# Designing an antibody Fv against SsrA-binding protein

The target is SsrA-binding protein from the Microgenomates group.

Target sequence (residues written without a prefix): MKLVNDKAKFNYELGERIEAGIVLIGPEVKSAKLGQVDMSNAHVRTQNSKFKGQSELWVVGMQIFPYKHADNTKYDPQRSRKLLLSQKEILAILNQMKQSRRMLVPTAMYTKEGLIKLEIAMARGKKKYEKRESIKKRDAERESRRV

Starting Fv (H: heavy, L: light, each numbered sequentially): VH: DVQLQESGPSLVKPSQTLSLTCSVTGDPDPDSYHSWIRKFPGNRLEYMGFVFSEGVTNYNPSLKSRISITRDTSKNQYYLDLNSVTTEDTATYYCANKGMAYWGQGTLVTVSA VL: DIVLTQSPATLSVTPGNSVSLSCRASQSVNQFLHWYQQKSHESPRLLIKYVSMRMSGIPSRFSGSGSGTDFTLSINSVETEDFGMYFCQQTKGSNWTFGGGTKLEIK

Backbone model:
């Protein structure tokens, strides 16, 4: 299963893709495998760890639909989820974000060897002109596919 | 136990900028986004946009050329600026957070000469 | 834009009876659909999120169902405190929209 964040490609100029693990609870894994995820308004936030000098990456604003066969009484579909990366990788990302003043967004979610992975990328907002050209390209691609 | 309160002018002249403040008290979810919603005469609701604490925003496309949503995390305040208002922007304005589970009481803003 | 069409616009009911309120989306919103109540001179109150997740403190007589494009809010045995406006909202994608509302009033 692979879920793509098409809105990220439309809204942002995207850089290098980075694969991360993601901390999910069991019901969320089931919902994700059913495609019940929306990443359209999601981004990745940095956070200082409880351990001095360490940082964490968290995806925020991602919705995972509550799995119907689970107890959802206290479940928050929009809860923040910790990303799994080495501290070396996190530090490299943080340095790139600081230097370029770019944000980090999820671009895809997929299964790899039974585990859920989240692909993330550096992102810069597109100008209005760039969005108009992206719309024209996407519409043309959709038209050719229908033929 | 989160409480939100909108504040700002109740009357704005056409072509001016409508500026509102949402003050948040309590222990808000640190990963919550903060939304602005308005209700027009006739009971139509419109989602305006949101901001995360780190400043990442999303705006209703119909407002995108005129809207700015910002924050000051040290004051736990969130701001709406809507430029170039017309009488069609007359509405009750609400702020909300935590998946829109918590709402302010709303503030009526009238746009008239 | 995803348009949410609520019907009926007004629903008159005698307290004690049950009602169903409809929300139809112009395209699939998957299950990212929520219900709000707004009484006169009050702020909206989130009743149900993600189709069927009743918020804490919301009476069990409120329930939601549906998927894709067709959604229903059901109120079993309407009480006098339930009269007011009801709105659906979708949060699929980046442009979140509300339905036009259903007014629930005493018959």
């Amino acid at each position: 299963m692979k879920l793509v964040n098409d809105k990220a490609k439309f809204n942002y100029e995207l850089g290098e893709r980075i694969e991360a693990g993601i901390v999910l609870i069991g019901p969320e894994v089931k919902s994700a495998k059913l495609g019940q995820v929306d990443m359209s308004n999601a981004h990745v936030r940095t956070q200082n760890s409880k351990f001095k000098g360490q940082s964490e990456l968290w995806v925020v604003g991602m919705q995972i639909f509550p799995y119907k066969h689970a107890d959802n009484t206290k479940y928050d579909p929009q809860r923040s989820r910790k990303l799994l990366l080495s501290q070396k990788e996190i530090l490299a990302i943080l340095n790139q974000m600081k230097q370029s003043r770019r944000m980090l967004v999820p671009t895809a979610m997929y299964t790899k060897e039974g585990l859920i992975k989240l692909e993330i990328a550096m992102a810069r907002g597109k100008k209005k002109y760039e969005k108009r050209e992206s719309i024209k390209k996407r519409d043309a691609e959709r038209e050719s596919r229908r033929v | 136990d989160v409480q939100l309160q909108e504040s700002g002018p109740s009357l704005v002249k056409p072509s001016q900028t409508l500026s509102l403040t949402c003050s948040v008290t309590g222990d808000p979810d640190p990963d919550s986004y903060h939304s602005w919603i308005r209700k027009f005469p006739g009971n139509r609701l419109e989602y305006m946009g949101f901001v995360f604490s780190e400043g990442v925003t999303n705006y209703n496309p119909s407002l995108k050329s005129r809207i700015s949503i910002t924050r000051d995390t040290s004051k736990n305040q969130y701001y709406l600026d809507l430029n170039s208002v017309t009488t069609e922007d007359t509405a009750t304005y609400y702020c909300a957070n935590k998946g829109m589970a918590y709402w302010g009481q709303g503030t009526l803003v009238t746009v008239s000469a | 834009d995803i348009v949410l069409t609520q019907s009926p616009a007004t629903l008159s009911v005698t307290p004690g009876n049950s009602v169903s309120l409809s929300c139809r989306a112009s395209q699939s919103v998957n299950q990212f659909l929520h219900w709000y109540q707004q009484k006169s001179h009050e702020s909206p109150r989130l009743l149900i999120k993600y189709v069927s997740m009743r918020m804490s403190g919301i009476p069990s007589r409120f329930s939601g169902s549906g998927s894709g494009t067709d959604f229903t809010l059901s109120i079993n045995s309407v009480e006098t405190e339930d009269f007011g406006m009801y709105f659906c909202q979708q949060t699929k994608g980046s442009n979140w929209t509300f339905g036009g509302g259903t007014k629930l009033e005493i018959k």

All structures and outcomes here are computed rather than measured, so real binding may differ.

## Heavy-chain CDR1 and CDR2

The first mutation is H:Y33F, at a tyrosine that hydrogen-bonds to Gln78. The thing to know about it is that it greatly weakens the predicted interaction. The mutant has no reliable pose. One possibility is that a bulky ring without its hydroxyl sits poorly beside the polar glutamine.

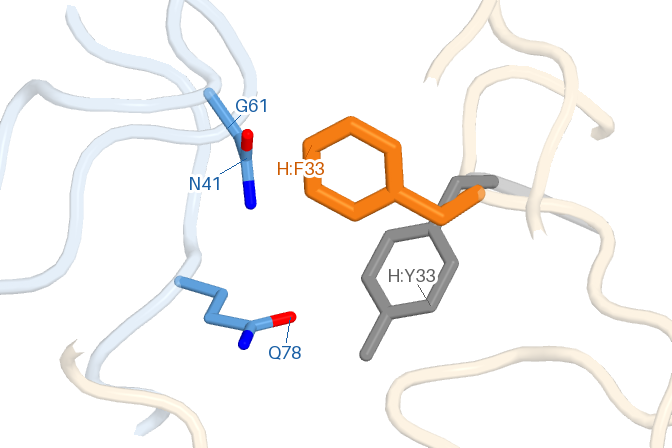
H:Y33F overlaid on the earlier pose near Asn41, Gly61 and Gln78, with the old side chain gray, the new one orange and target residues blue. Only one of the repeated predictions is pictured each time, with dashes for its possible hydrogen bonds; only those that persist from model to model count as bonds in the text.

H:N58Q lengthens a side chain that just brushes Asn41. Taken on its own, it appears to strongly disfavor binding in the model. No dependable placement emerges. Since the amide is retained, the extra length may be the problem.

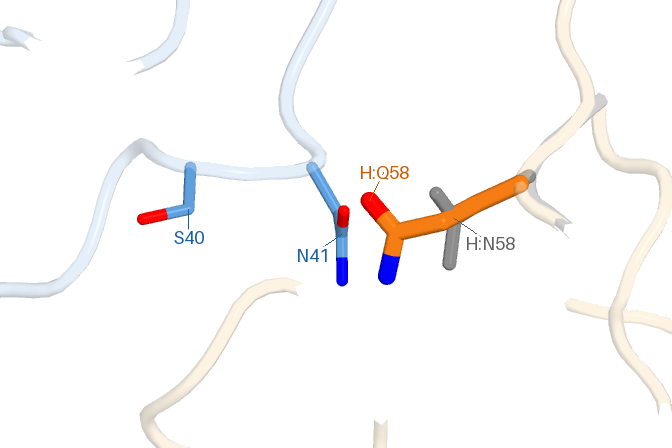
H:N58Q overlaid on the earlier pose, with Ser40 and Asn41.

H:Y33G removes the whole side chain that bonds to Gln78. For this mutant, we'd expect binding on par with the working design, still the starting Fv. Glycine makes no lasting contact, and the pose shifts, separating H:Phe52 from Val60, L:Phe32 from Val37 and L:Tyr50's ring from Gln63. The tyrosine's hydrogen bond seems dispensable, so its loss alone can't explain the phenylalanine result.

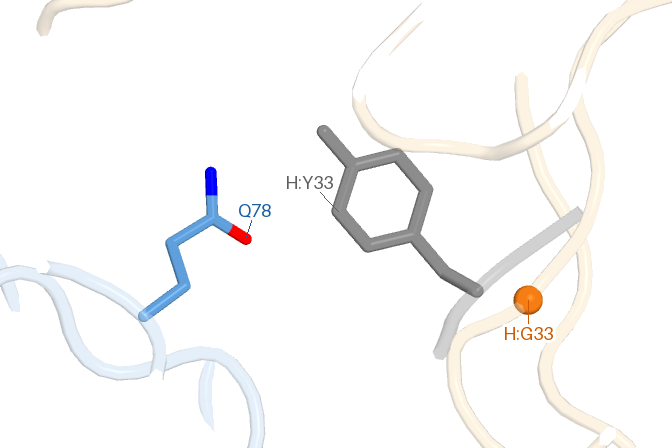
H:Y33G beside Gln78.

## Light-chain CDR3 and CDR2

L:G93S adds a side chain where the backbone hydrogen-bonds to Asp38 and Asn41. This mutant is predicted to bind far less avidly than the working design. Its position on the target becomes uncertain. Serine may crowd this close approach or disfavor a backbone shape that glycine adopts easily.

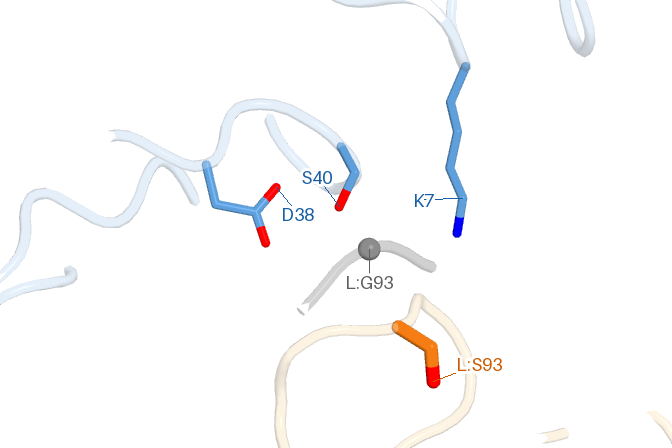
L:G93S with Lys7, Asp38 and Ser40.

L:G93A puts just a methyl on that same backbone, next to Asp38 and Asn41. In the model, it performs much worse than the working design. Again the complex is poorly defined, which suggests that even the smallest side chain is too much here, polar or not.

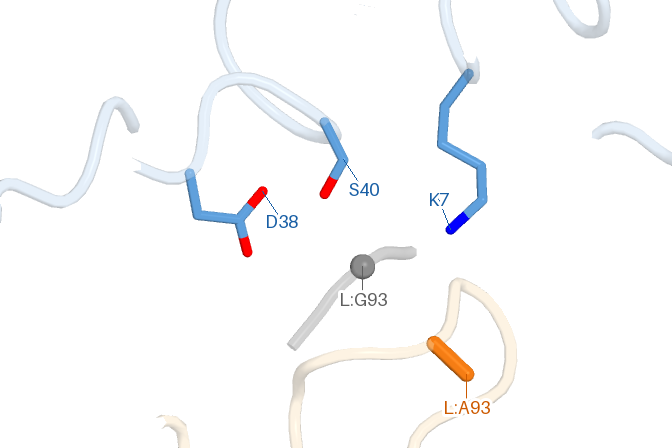
L:G93A with Lys7, Asp38 and Ser40.

L:V51M replaces a valine that has no consistent target contact. Once it is introduced, the Fv becomes a weaker predicted binder. There is no trustworthy pose, and the contacts don't explain why.

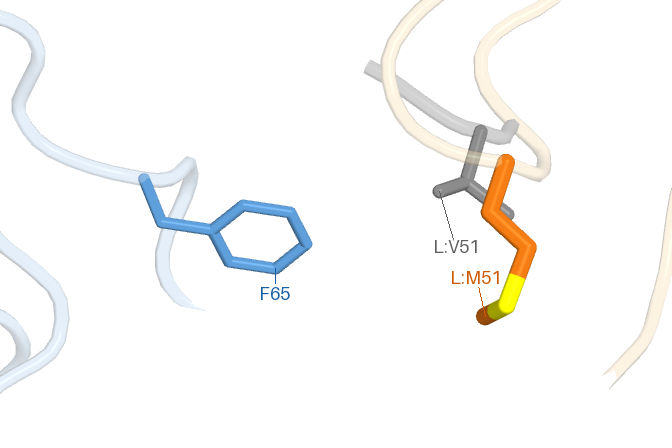
L:V51M near Phe65.

## The heavy-chain loops from Gln78 to His43

H:G99N changes a CDR3 glycine that only grazes Gln78. This mutation strengthens the predicted interaction, and the mutant becomes the working design. Asparagine lightly contacts Asp76 and Gln78, while L:Ser94 settles against Lys7 and L:Phe32 leaves Val37. An amide plausibly suits this polar loop, though such faint contacts only partly account for the gain.

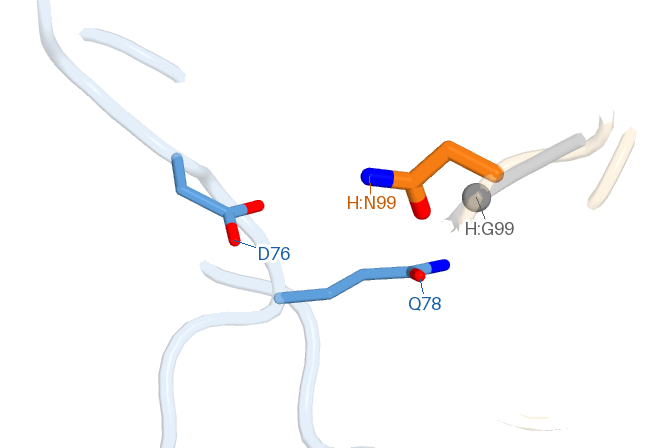
H:G99N with Asp76 and Gln78.

H:D31M replaces an aspartate that forms a salt bridge with Arg45, hydrogen-bonds to Ser80 and lies against Val60 and Ser80. By itself, it appears to hurt modelled binding badly. The model can't settle on a pose. Methionine offers neither the charge nor a good hydrogen-bonding group, so an anchor is probably lost.

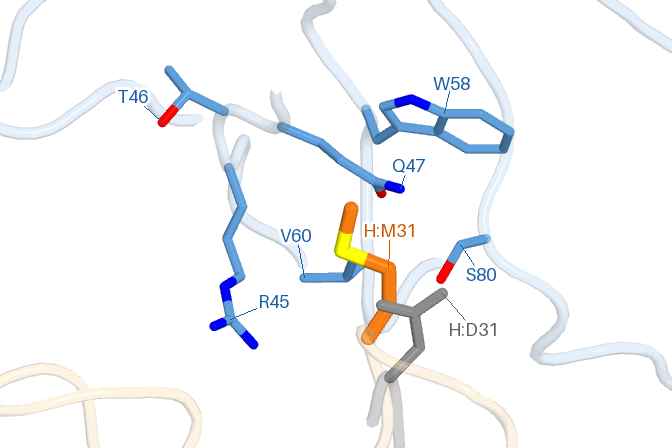
H:D31M among target residues including Arg45, Val60 and Ser80.

H:K98H changes a lysine that, in the working design, forms a salt bridge with Asp76. We'd expect this mutant to bind more weakly. Histidine makes only glancing contact with Asp76 and Gln78, although H:Glu54 now rests against Arg45. Being shorter and mostly uncharged, histidine is probably a poorer match for this loop.

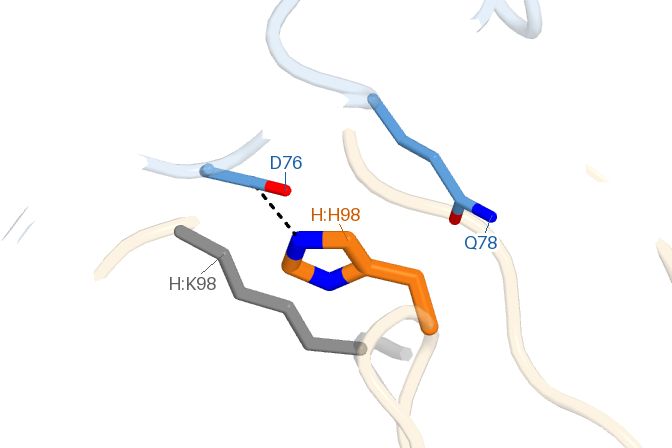
H:K98H with Asp76 and Gln78, the old binder overlaid on the new pose.

H:E54T shortens a CDR2 residue that leans on His43 and hydrogen-bonds to it. The mutant is predicted to bind much more avidly and takes over as the working design. Threonine keeps the hydrogen bond and nestles against Arg45. Elsewhere, L:Phe32 regains Val37 and L:Ser94 eases off Lys7. Glutamate looks like the natural neighbor for an arginine, but it formed no salt bridge there. A compact side chain may make the His43 bond with less loss of flexibility and a smaller cost in shed water.

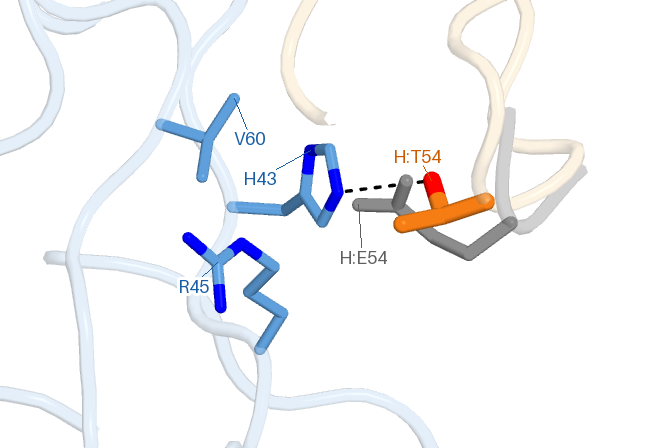
H:E54T with His43, Arg45 and Val60.

## The light chain around Phe65 and Asp38

L:Q31G removes a glutamine that now hydrogen-bonds to Gln36 and lies against Phe65. In the model, it outperforms the working design and is carried forward. Glycine only skims Phe65, while H:Asp31 fits more closely against Arg45. The lost contacts can't explain the gain, but less bulk here may let the whole Fv seat better.

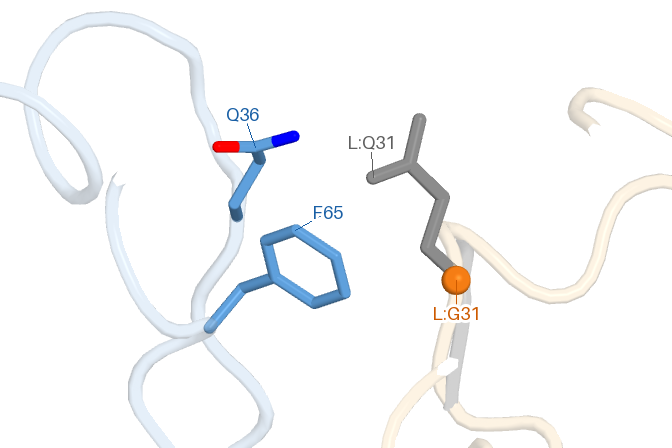
L:Q31G with Gln36 and Phe65.

L:K92R swaps one positive residue for another at a position in marginal contact with Asp38. With it, the Fv is predicted to be neither a tighter nor a weaker binder, so lysine stays. Arginine's contact is equally faint, suggesting that neither residue pairs productively with the aspartate.

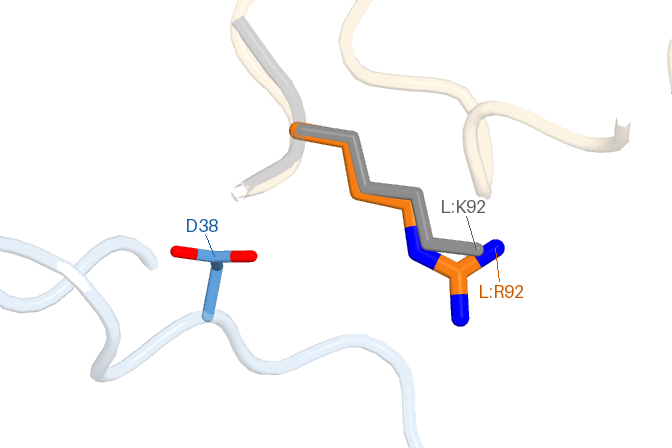
L:K92R beside Asp38.

L:Y50E replaces a tyrosine that hydrogen-bonds to Gln63 and covers Phe65, Pro66 and Pro77. This change sharply weakens the predicted interaction. Glutamate still meets the phenylalanine and both prolines but loses the Gln63 bond. H:Lys98 also loses its hold on Gln78, and L:Phe32 slips off Val37. A charged carboxylate is likely a poor substitute for an aromatic ring on this nonpolar patch.

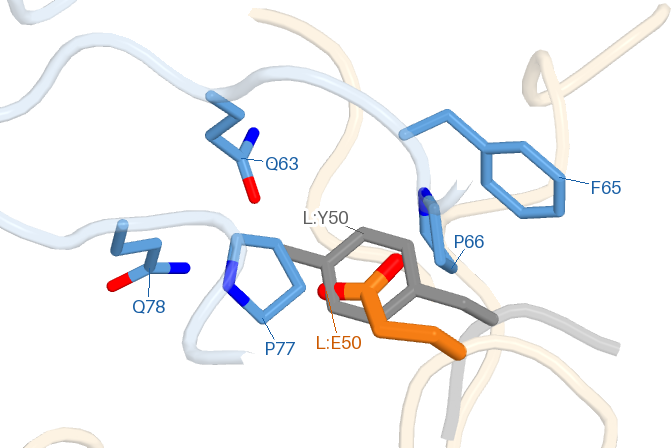
L:Y50E with Gln63, Phe65, Pro66, Pro77 and Gln78.

L:V51M now comes up in the current working design, where the valine rests against Phe65. Here it appears binding-neutral in the model and isn't kept. Methionine has only slight contact with Phe65, while L:Tyr50 gains a hydrogen bond to Gln78, possibly an even trade. Its earlier penalty seems to have depended on the rest of the design.

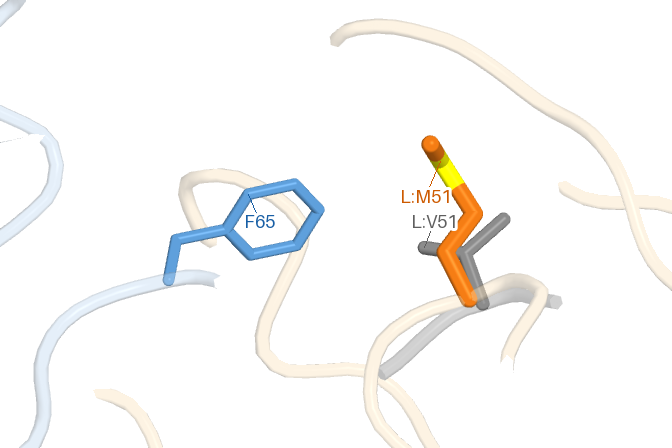
L:V51M beside Phe65.

## Around Gln78 and Asn41

H:N99G restores the original glycine in place of an asparagine that now hydrogen-bonds to Gln78. We'd expect binding on par with the working design, which keeps asparagine. Glycine has no persistent contact, and the salt bridge between H:Lys98 and Asp76 disappears too. The later mutations may have made this corner less important.

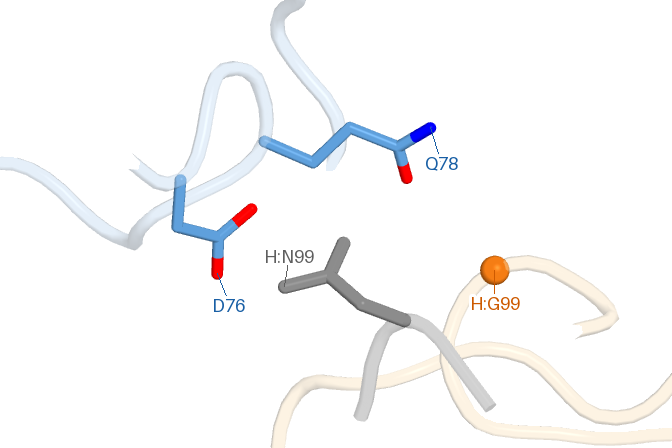
H:N99G with Asp76 and Gln78.

L:S94G trims a serine that lightly brushes Lys7, Ser40 and Asn41. The mutant is predicted to bind about as well as the working design and isn't adopted. Glycine keeps the same faint contacts, so the serine side chain probably contributes little.

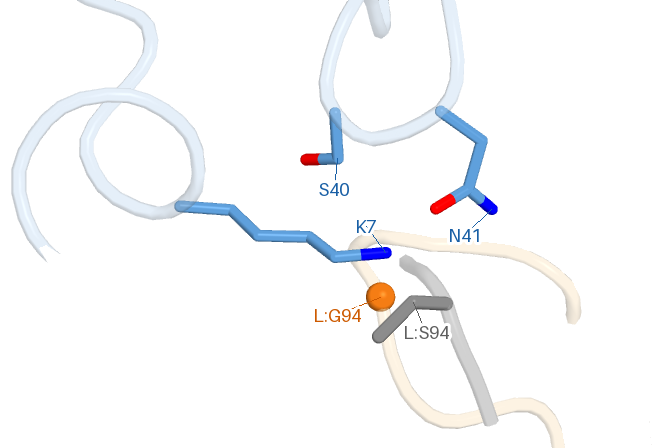
L:S94G with Lys7, Ser40 and Asn41.

H:Y33T replaces the tyrosine that both lies against Gln78 and hydrogen-bonds to it. In the model, this mutant performs on par with the working design, so tyrosine stays. Threonine makes no regular target contact, and H:Lys98 loses Asp76 and Gln78, but L:Tyr50 picks up a hydrogen bond to Gln78 that may compensate. As with glycine, a small residue seems easier to accommodate than phenylalanine.

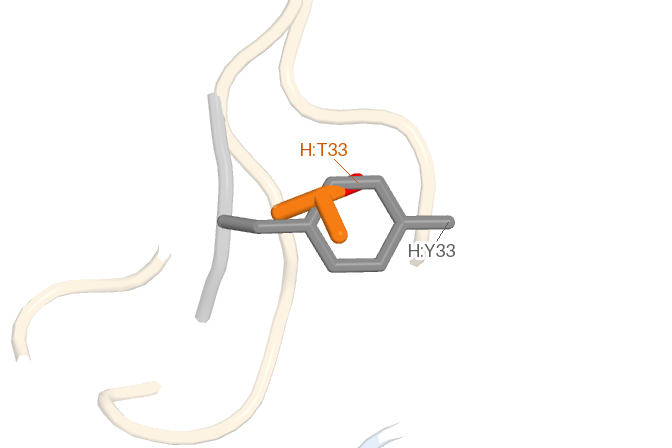
H:Y33T, with the old binder overlaid on the new pose and no target residue close enough to draw.

## What this target wants

The best design carries H:G99N/H:E54T/L:Q31G. It is predicted to bind far better than the starting Fv, with a confidently modelled interface.

Final sequence: VH: DVQLQESGPSLVKPSQTLSLTCSVTGDPDPDSYHSWIRKFPGNRLEYMGFVFSTGVTNYNPSLKSRISITRDTSKNQYYLDLNSVTTEDTATYYCANKNMAYWGQGTLVTVSA VL: DIVLTQSPATLSVTPGNSVSLSCRASQSVNGFLHWYQQKSHESPRLLIKYVSMRMSGIPSRFSGSGSGTDFTLSINSVETEDFGMYFCQQTKGSNWTFGGGTKLEIK

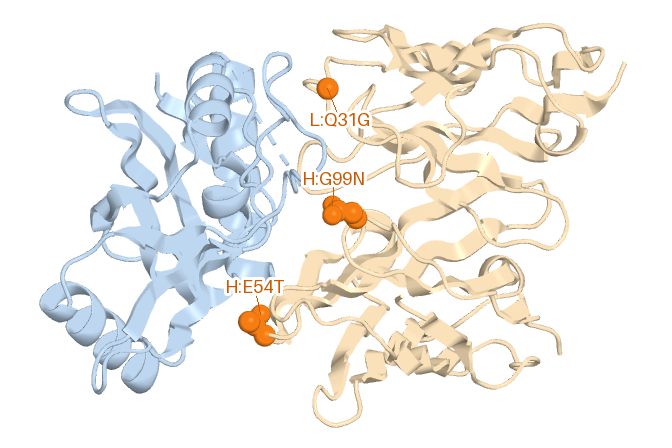
The final complex, with the target pale blue, the binder pale orange and side chains that differ from the start shown as orange spheres.

On the heavy chain, the predictions favor aspartate at H:31 for Arg45 and Ser80, and a compact hydrogen-bonding threonine at H:54 for His43. H:Phe52 and H:Val56 also surround that histidine, and H:Phe50 meets Asn41, though none was varied. Near Asn41, H:58 prefers asparagine to the longer glutamine. Facing Asp76 and Gln78, lysine is favored over histidine at H:98, although its salt bridge is sometimes lost without penalty. Asparagine at H:99 helps early but is optional later, and H:33 accepts tyrosine, glycine or threonine.

On the light chain, the predictions favor tyrosine at L:50, covering Phe65, Pro66 and Pro77 while bonding to Gln63. The unvaried L:Phe32 and L:Thr91 also engage Gln63. Glycine is preferred at L:31, and at L:93, where the backbone itself bonds to Asp38 and Asn41. L:92 and L:94 tolerate the swaps tried.

The modelled results argue against phenylalanine at H:33, a nonpolar replacement for H:Asp31, a negative charge at L:50 and even a small side chain at L:93. Methionine at L:51 is neutral at best.